# A minibinder against an Oscillospiraceae AP endonuclease

The target is an AP endonuclease from Oscillospiraceae, possibly a single domain of it.

Target sequence: MSKITIKDTELDLDIYDADENERVQTAINKAKDALTGTGGQSTAGNIRDACHAVFECFNTIFGEGTDRKIFGDKCNLRDAMQAVFQLCNAVQGQRAEFEAETQQFMQKYSPNRATRRAKTEKK

Starting binder sequence: LEEELEKMSPESLALLMVSIKDRVEEAIDRIAEGGPTSEDFREFFDLIDLFQMVNRIFMRKIEEERRN

The predicted pose of the binder on its target:
Amino acid sequence: MSKITIKDTELDLDIYDADENERVQTAINKAKDALTGTGGQSTAGNIRDACHAVFECFNTIFGEGTDRKIFGDKCNLRDAMQAVFQLCNAVQGQRAEFEAETQQFMQKYSPNRATRRAKTEKK
Amino acid sequence: LEEELEKMSPESLALLMVSIKDRVEEAIDRIAEGGPTSEDFREFFDLIDLFQMVNRIFMRKIEEERRN
């Protein structure tokens, strides 16, 4: 279980749990679609609706009430978009951690780094 | 684009990530000024996608340097 910080709020996220990973991807894509107008109506031009698309994203990922923990009672689009950027970075940070750990594990049981490098270059 | 990023040094990639982050902050400022368009939000997400691509390549190169 990994912890991430959005604004000043600490939250739990493990992208390697299948349900959490799917929930994160779905929620971010839904918010992106709502904000950009992909597949229908856009929240563009309406600050309150745009903020609520972001709030719903966080509540879907981390549970009801998460938007209040992060944003309080404010409907501030700058804060919302900053939080989205932080969320995307946090998700990527977990992937980078996992890749490093996996590489260390594979290196421990690999007899030859040069052989692995040659296979990668073939692709 | 990804092929060109693969040729860059980790130092150059780090500088690029700082530049992209600045561009993301500018995109947020435009959105916050009121009346954001769908294109404003699309630019924001496109910049984040670019930042993540550069960061992925940067992290892989750092790991490769640690092993050498």

All structures and changes in binding described here are computed, and none has been tested by experiment.

## The loop between binder helices 2 and 3

Leu1Met/Pro36Ala/Asp40Asn is predicted to improve binding and becomes the parent. Binder positions 1 and 40 make no steady target contact before or after, and Ala36 keeps proline's backbone hydrogen bond to target Gly45. The new contacts lie elsewhere: binder Glu33 forms a salt bridge with target Arg78, and binder Ala14 meets target Phe105. Removing proline may let the loop settle differently, but no single mutation can be credited.

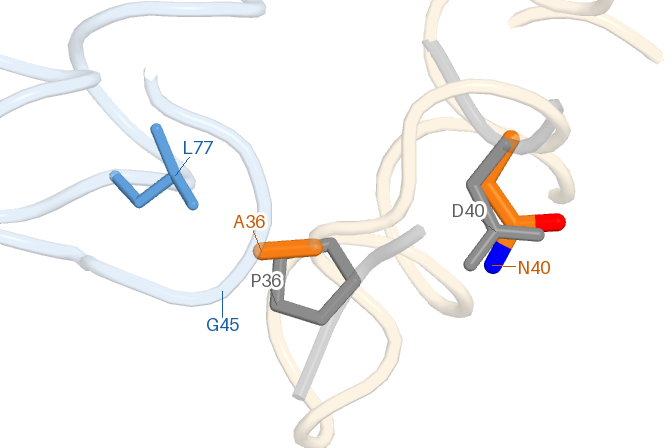
Pro36Ala and Asp40Asn with target Gly45 and Leu77, showing old side chains in gray, new ones in orange and target residues in blue. The close-ups each come from a single predicted structure, whose polar contacts are dashed; the text counts only contacts that most of the models share.

With Val24Ser/Ala36Met, predicted affinity falls. Ser24 still lies against target Phe85 but offers it less nonpolar surface. Met36 reaches target Thr38, Ser42, Asn46, Ile47 and Leu77, and its backbone bonds to Gly40 instead of Gly45. Binder Ile31 and Ser38 lose their contacts with target Met81 and Ser42, respectively, so the larger side chain may disturb its surroundings.

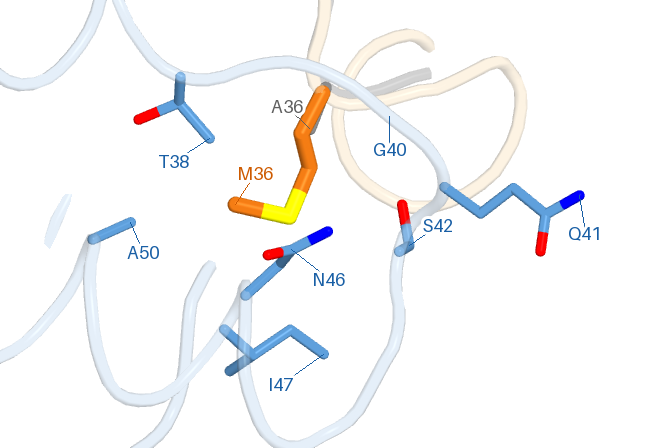
Ala36Met among target Thr38, Gly40, Ser42, Asn46 and Ile47.

## Binder helix 3 beside target Cys88 and Gln92

Leu15Ile/Gln52Arg/Glu65Gln is expected to reduce affinity. In the binder, Ile15 preserves the contact with target Tyr109, and position 65 remains free. Arg52 stays against target Gln92 but lacks glutamine's hydrogen bond to the backbone of target Cys88. Losing that bond without a replacement contact at Cys88 is a plausible cost.

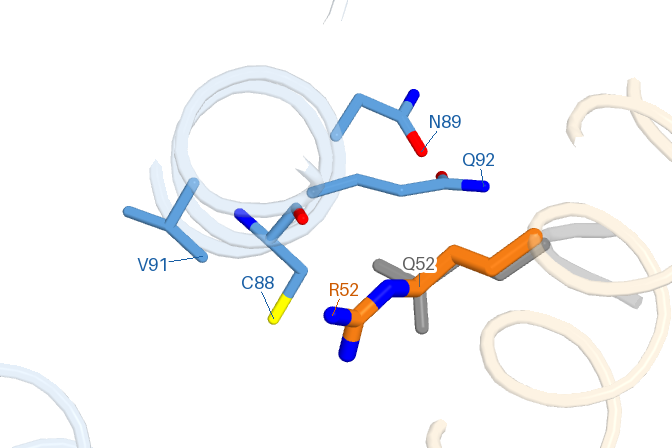
Gln52Arg beside target Cys88 and Gln92.

Ser19Gly/Gln52Leu leaves computed binding about the same, and the parent is retained. Binder position 19 has no steady partner in either form. Leu52 also gives up the hydrogen bond to target Cys88, but rests against both that residue and Gln92, while its backbone still bonds to Gln92. Nonpolar packing may therefore compensate for the lost bond.

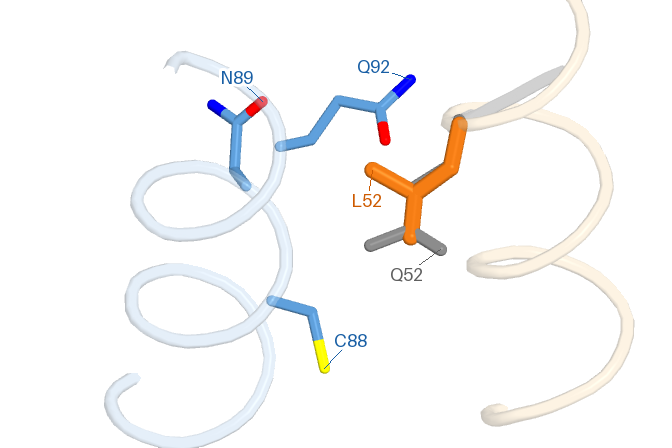
Gln52Leu with target Cys88, Asn89 and Gln92.

For Asp29Glu/Phe51Tyr/Gln52Leu, predicted affinity again holds steady, and the mutant is set aside. Binder Glu29 keeps the salt bridge to target Arg78 and adds packing against it, although Glu33 loses its own bridge. The binder's ring at position 51 switches from target Asn89 to Phe85, and Leu52 behaves as before. These exchanges appear to balance.

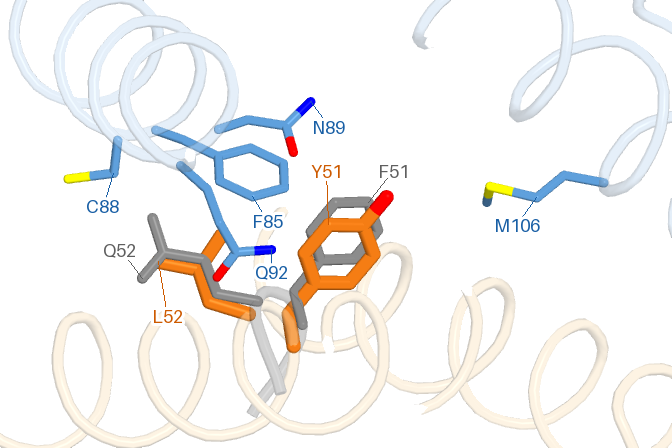
Gln52Leu and Phe51Tyr near target Phe85, Cys88, Asn89 and Gln92.

## Contacts along the target helix from Leu77 to Ala96

Computed binding goes down with Phe41Trp/Arg56Tyr/Arg66Tyr. Binder Trp41 retains phenylalanine's contacts with target Leu35, Thr36 and Met81 and extends to Ala50 and Leu77. However, binder Ile31 leaves Leu77, and the hydrogen bonds to target Gly45 and Ser42 disappear, which suggests crowding. Tyr56 loses only a glancing contact with target Gln92, but Tyr66 removes a salt bridge to target Glu101, another possible cost.

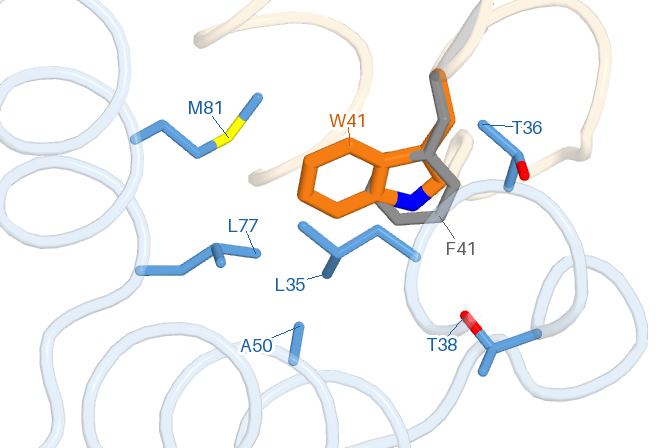
Phe41Trp among target Leu35, Thr36, Ala50, Leu77 and Met81.

Asp29Glu/Glu33Ala/Ile62Val has no appreciable effect on predicted affinity and is not carried forward. Binder Ala33 cannot pair with target Arg78, and the shorter Val62 no longer reaches target Phe105. Binder Glu29 maintains its salt bridge and packs against Arg78, so an acid at position 29 may be enough to satisfy this charge.

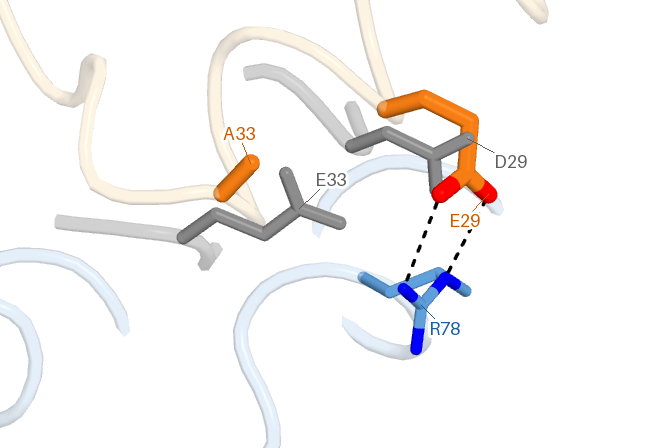
Asp29Glu and Glu33Ala beside target Arg78.

Gln52Leu/Phe58Arg is expected to enhance affinity and becomes the new parent. Leu52 again trades the bond to target Cys88 for packing, while Arg58 abandons phenylalanine's contacts with target Thr102 and Phe105. Binder Met59 now lies against target Gln92 and Ala96, and binder Phe51 against Phe85, whereas binder residues 11, 14 and 15 release target Phe105 and Tyr109. Since earlier Leu52 mutants were neutral, the gain may depend on Arg58 or on the pair, perhaps through better seating of helix 3.

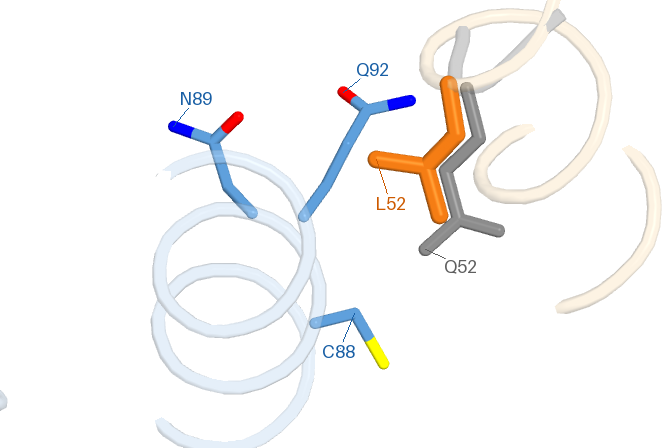
Gln52Leu against target Cys88, Asn89 and Gln92.

Predicted affinity falls sharply with Glu25Lys/Ala32Leu/Glu33Gln, and the complex cannot be modeled with confidence. In the parent, Glu25 only grazes target Gln82, Ala32 sits against target Arg78, and Glu33 pairs with that arginine. Leucine may be too large for alanine's place, and the more positive surface may suit Arg78 poorly. Loss of the Glu33 bridge is an unlikely sole cause, because Ala33 was tolerated alongside Glu29.

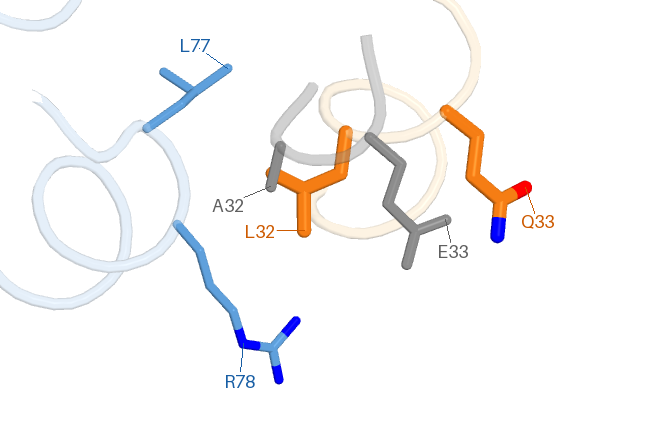
Ala32Leu and Glu33Gln near target Leu77 and Arg78.

Asp29Glu/Ser38Gly/Met59Arg produces little change in computed binding, so the parent stays. Binder Glu29 again holds target Arg78 as the Glu33 bridge lapses. Gly38 loses serine's hydrogen bonds to target Thr36 and Ser42, but its backbone bonds to target Thr38, and the backbones of binder Gly34 and Ala36 take up Ser42. Binder Arg59 stays on target Ala96 and hydrogen-bonds to Gln92. Replacement bonds seem to offset the losses.

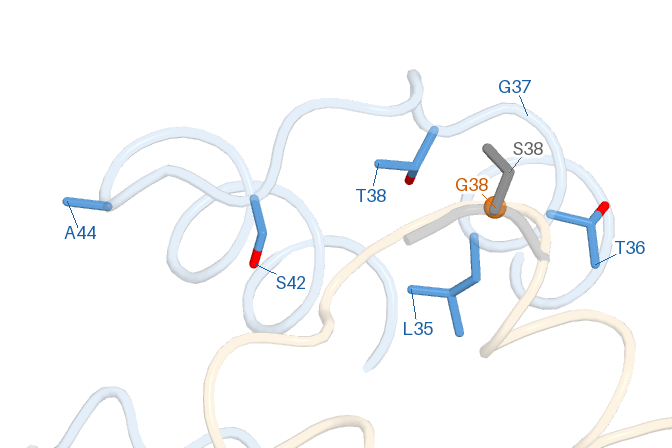
Ser38Gly beside target Thr36, Thr38 and Ser42.

## The faces toward target Leu35, Thr36, Met81 and Phe85

Ser38Arg/Phe44Gln/Asn68Ser is predicted to impair binding. Binder Arg38 lies along target Thr36, Gly37 and Ser42 without serine's hydrogen bonds. Phe44 covered target Met81 and Val84, whereas the polar Gln44 scarcely reaches Met81, which also loses binder Ile31. Poorer coverage of this hydrophobic patch probably contributes more than Ser68, which gives up only a faint contact with target Lys122.

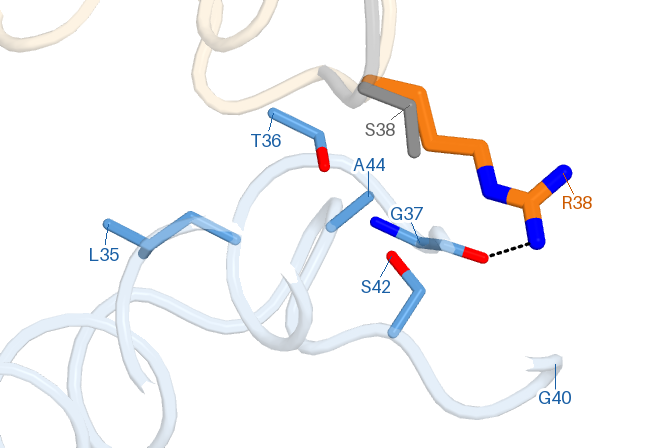
Ser38Arg with target Thr36, Gly37 and Ser42.

Computed binding goes down steeply for Val24Thr/Leu52Met. Binder Thr24 still meets target Phe85 but, like serine earlier, brings a hydroxyl to a nonpolar contact. Met52 touches target Gln92 while losing both the Cys88 packing and the backbone bond to Gln92. Binder Asn55 and Met59 also release Gln92, so this stretch of helix 3 may be less securely held.

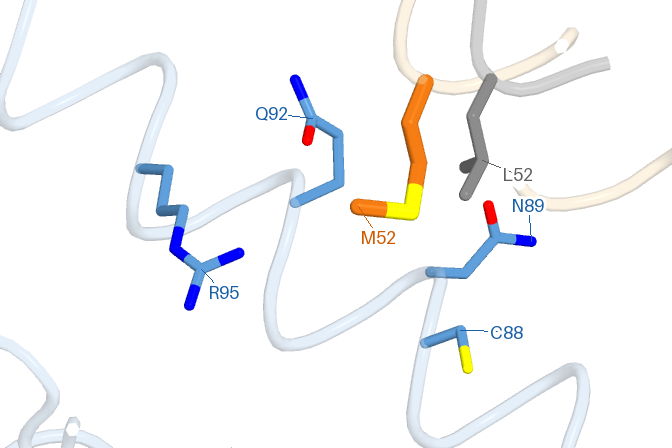
Leu52Met near target Cys88 and Gln92.

Glu25Ala/Phe41Arg is expected to reduce affinity greatly, and no reliable bound arrangement emerges. Binder Glu25 had only a marginal contact with target Gln82, whereas Phe41 sat among target Leu35, Thr36 and Met81. Placing a charge in this largely nonpolar site is the likelier cause, though the mutations are not tested separately.

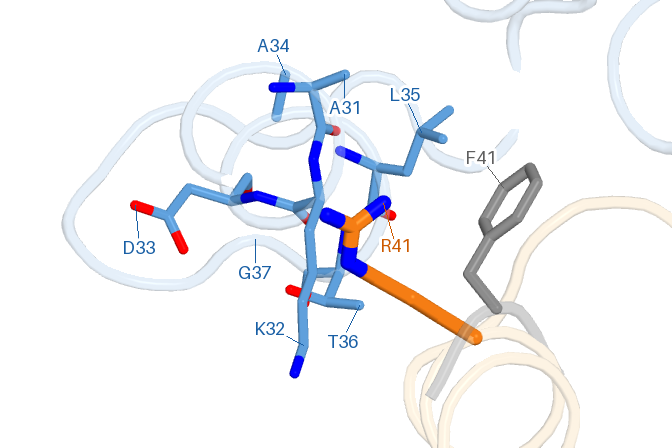
Phe41Arg near target Lys32, Leu35 and Thr36.

With Lys21Leu/Glu25Asp/Ile31Met, predicted affinity drops far below the parent's, and the binder shifts on the target. Leu21 adds target Phe105 to lysine's contact with Phe85, Asp25 moves from target Gln82 to Arg113, and Met31 keeps target Met81 but loses Leu77. The hydrogen bonds to target Gly45 and Ser42 break as well. The new contacts apparently do not make up for the displacement.

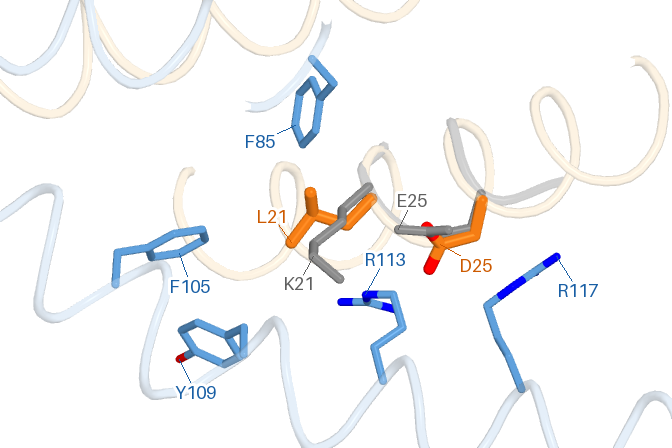
Lys21Leu and Glu25Asp with target Phe85, Phe105 and Arg113.

Glu33Trp/Phe45Tyr/Met59Ser is predicted to impair binding severely. Binder Trp33 loses the bridge to target Arg78, and Ser59 no longer reaches target Gln92 or Ala96, both of which methionine and arginine contacted. Tyr45 keeps phenylalanine's partners, target Lys32, Leu35, Thr36 and Val84, although its hydroxyl might be costly to bury. Binder Ser38 also loses its bond to target Ser42. The contacts do not reveal which change dominates.

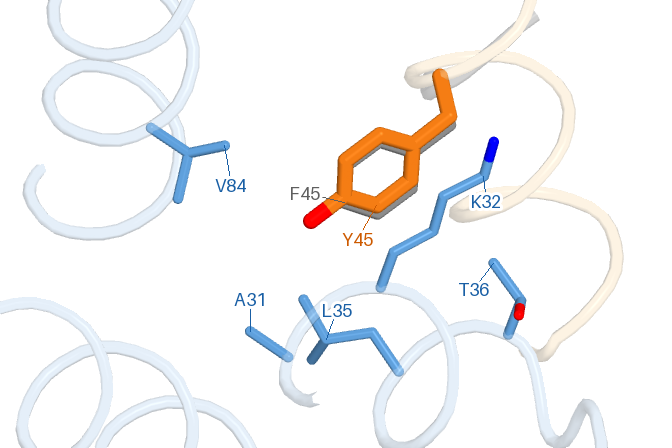
Phe45Tyr among target Lys32, Leu35, Thr36 and Val84.

Predicted affinity is essentially unchanged by Phe41Tyr/Asp49Asn/Phe51Tyr, which is not adopted. Binder Tyr41 preserves the contacts with target Leu35, Thr36 and Met81, and Tyr51 stays on target Phe85, suggesting that both sites accept a hydroxyl. Binder Asn49 reduces a salt bridge with target Lys32 to a slight touch, so that bridge seems dispensable here.

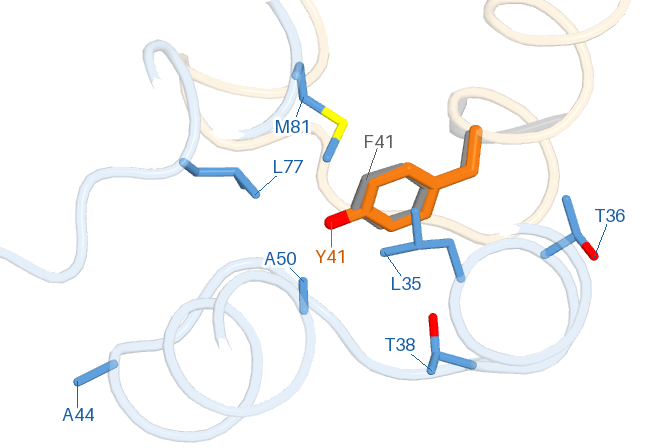
Phe41Tyr with target Leu35, Thr36 and Met81.

Lys21Arg/Ala32Gly/Ser38Phe brings a large fall in computed binding. Binder Arg21 remains on target Phe85, but Gly32 loses the contact with target Arg78 and may weaken helix 2. Phe38 spreads over target Leu35, Thr36, Gly37, Ser42 and Ala44 in place of serine's hydrogen bonds, while binder Phe41 exchanges Thr36 for Leu77. As with Arg38, bulk may fit poorly against this target loop.

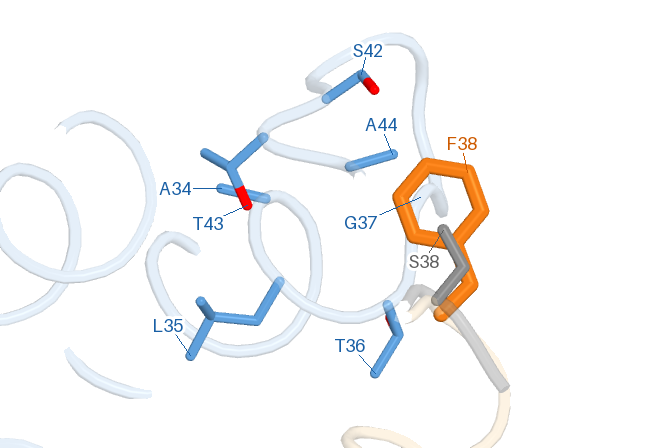
Ser38Phe against target Leu35, Thr36, Gly37, Ser42 and Ala44.

## The interface as a whole

The best design carries Leu1Met/Pro36Ala/Asp40Asn/Gln52Leu/Phe58Arg. It has a confidently modeled interface and higher predicted affinity than the starting binder.

Best binder sequence: MEEELEKMSPESLALLMVSIKDRVEEAIDRIAEGGATSENFREFFDLIDLFLMVNRIRMRKIEEERRN

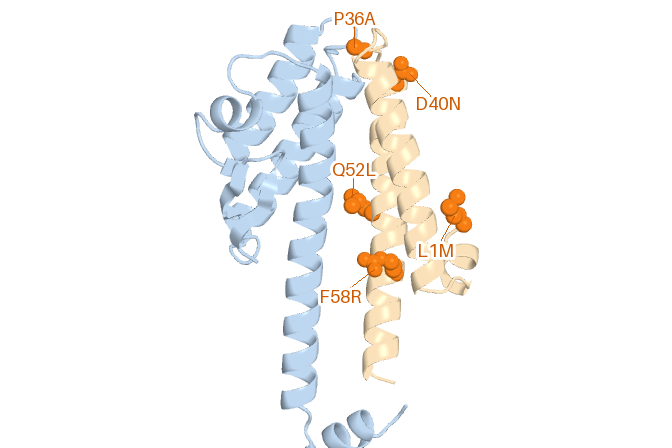
The whole final complex, with the target in pale blue, the binder in pale orange and side chains that differ from the start as orange spheres.

Because mutations were made in groups, preferences at individual positions are inferences. The predictions favor a hydrophobic core in which binder Val24, Ile28, Ile31, Phe41, Phe44, Phe45, Ile48 and Phe51 cover target Leu35, Leu77, Met81, Val84, Phe85 and Cys88. Tyrosine is tolerated at positions 41 and 51. Mutants with tryptophan or arginine at 41, tyrosine at 45, or polar residues at 24 or 44 fare worse.

Around this core, the models favor an acid at binder position 29 and alanine at 32, both facing target Arg78. Beside the target loop that follows Thr36, they favor small binder residues: alanine at 36 and serine or glycine at 38. Near target Cys88, Gln92 and Ala96, they favor leucine at binder position 52, together with Arg58 and a long side chain at 59, and disfavor mutants with arginine or methionine at 52. Binder Lys21 and Glu25 are safest retained, since every mutant altering either has much lower predicted affinity, although other mutations may be responsible. Above all, the predictions argue against bulk near the target loop and against charge within the hydrophobic core.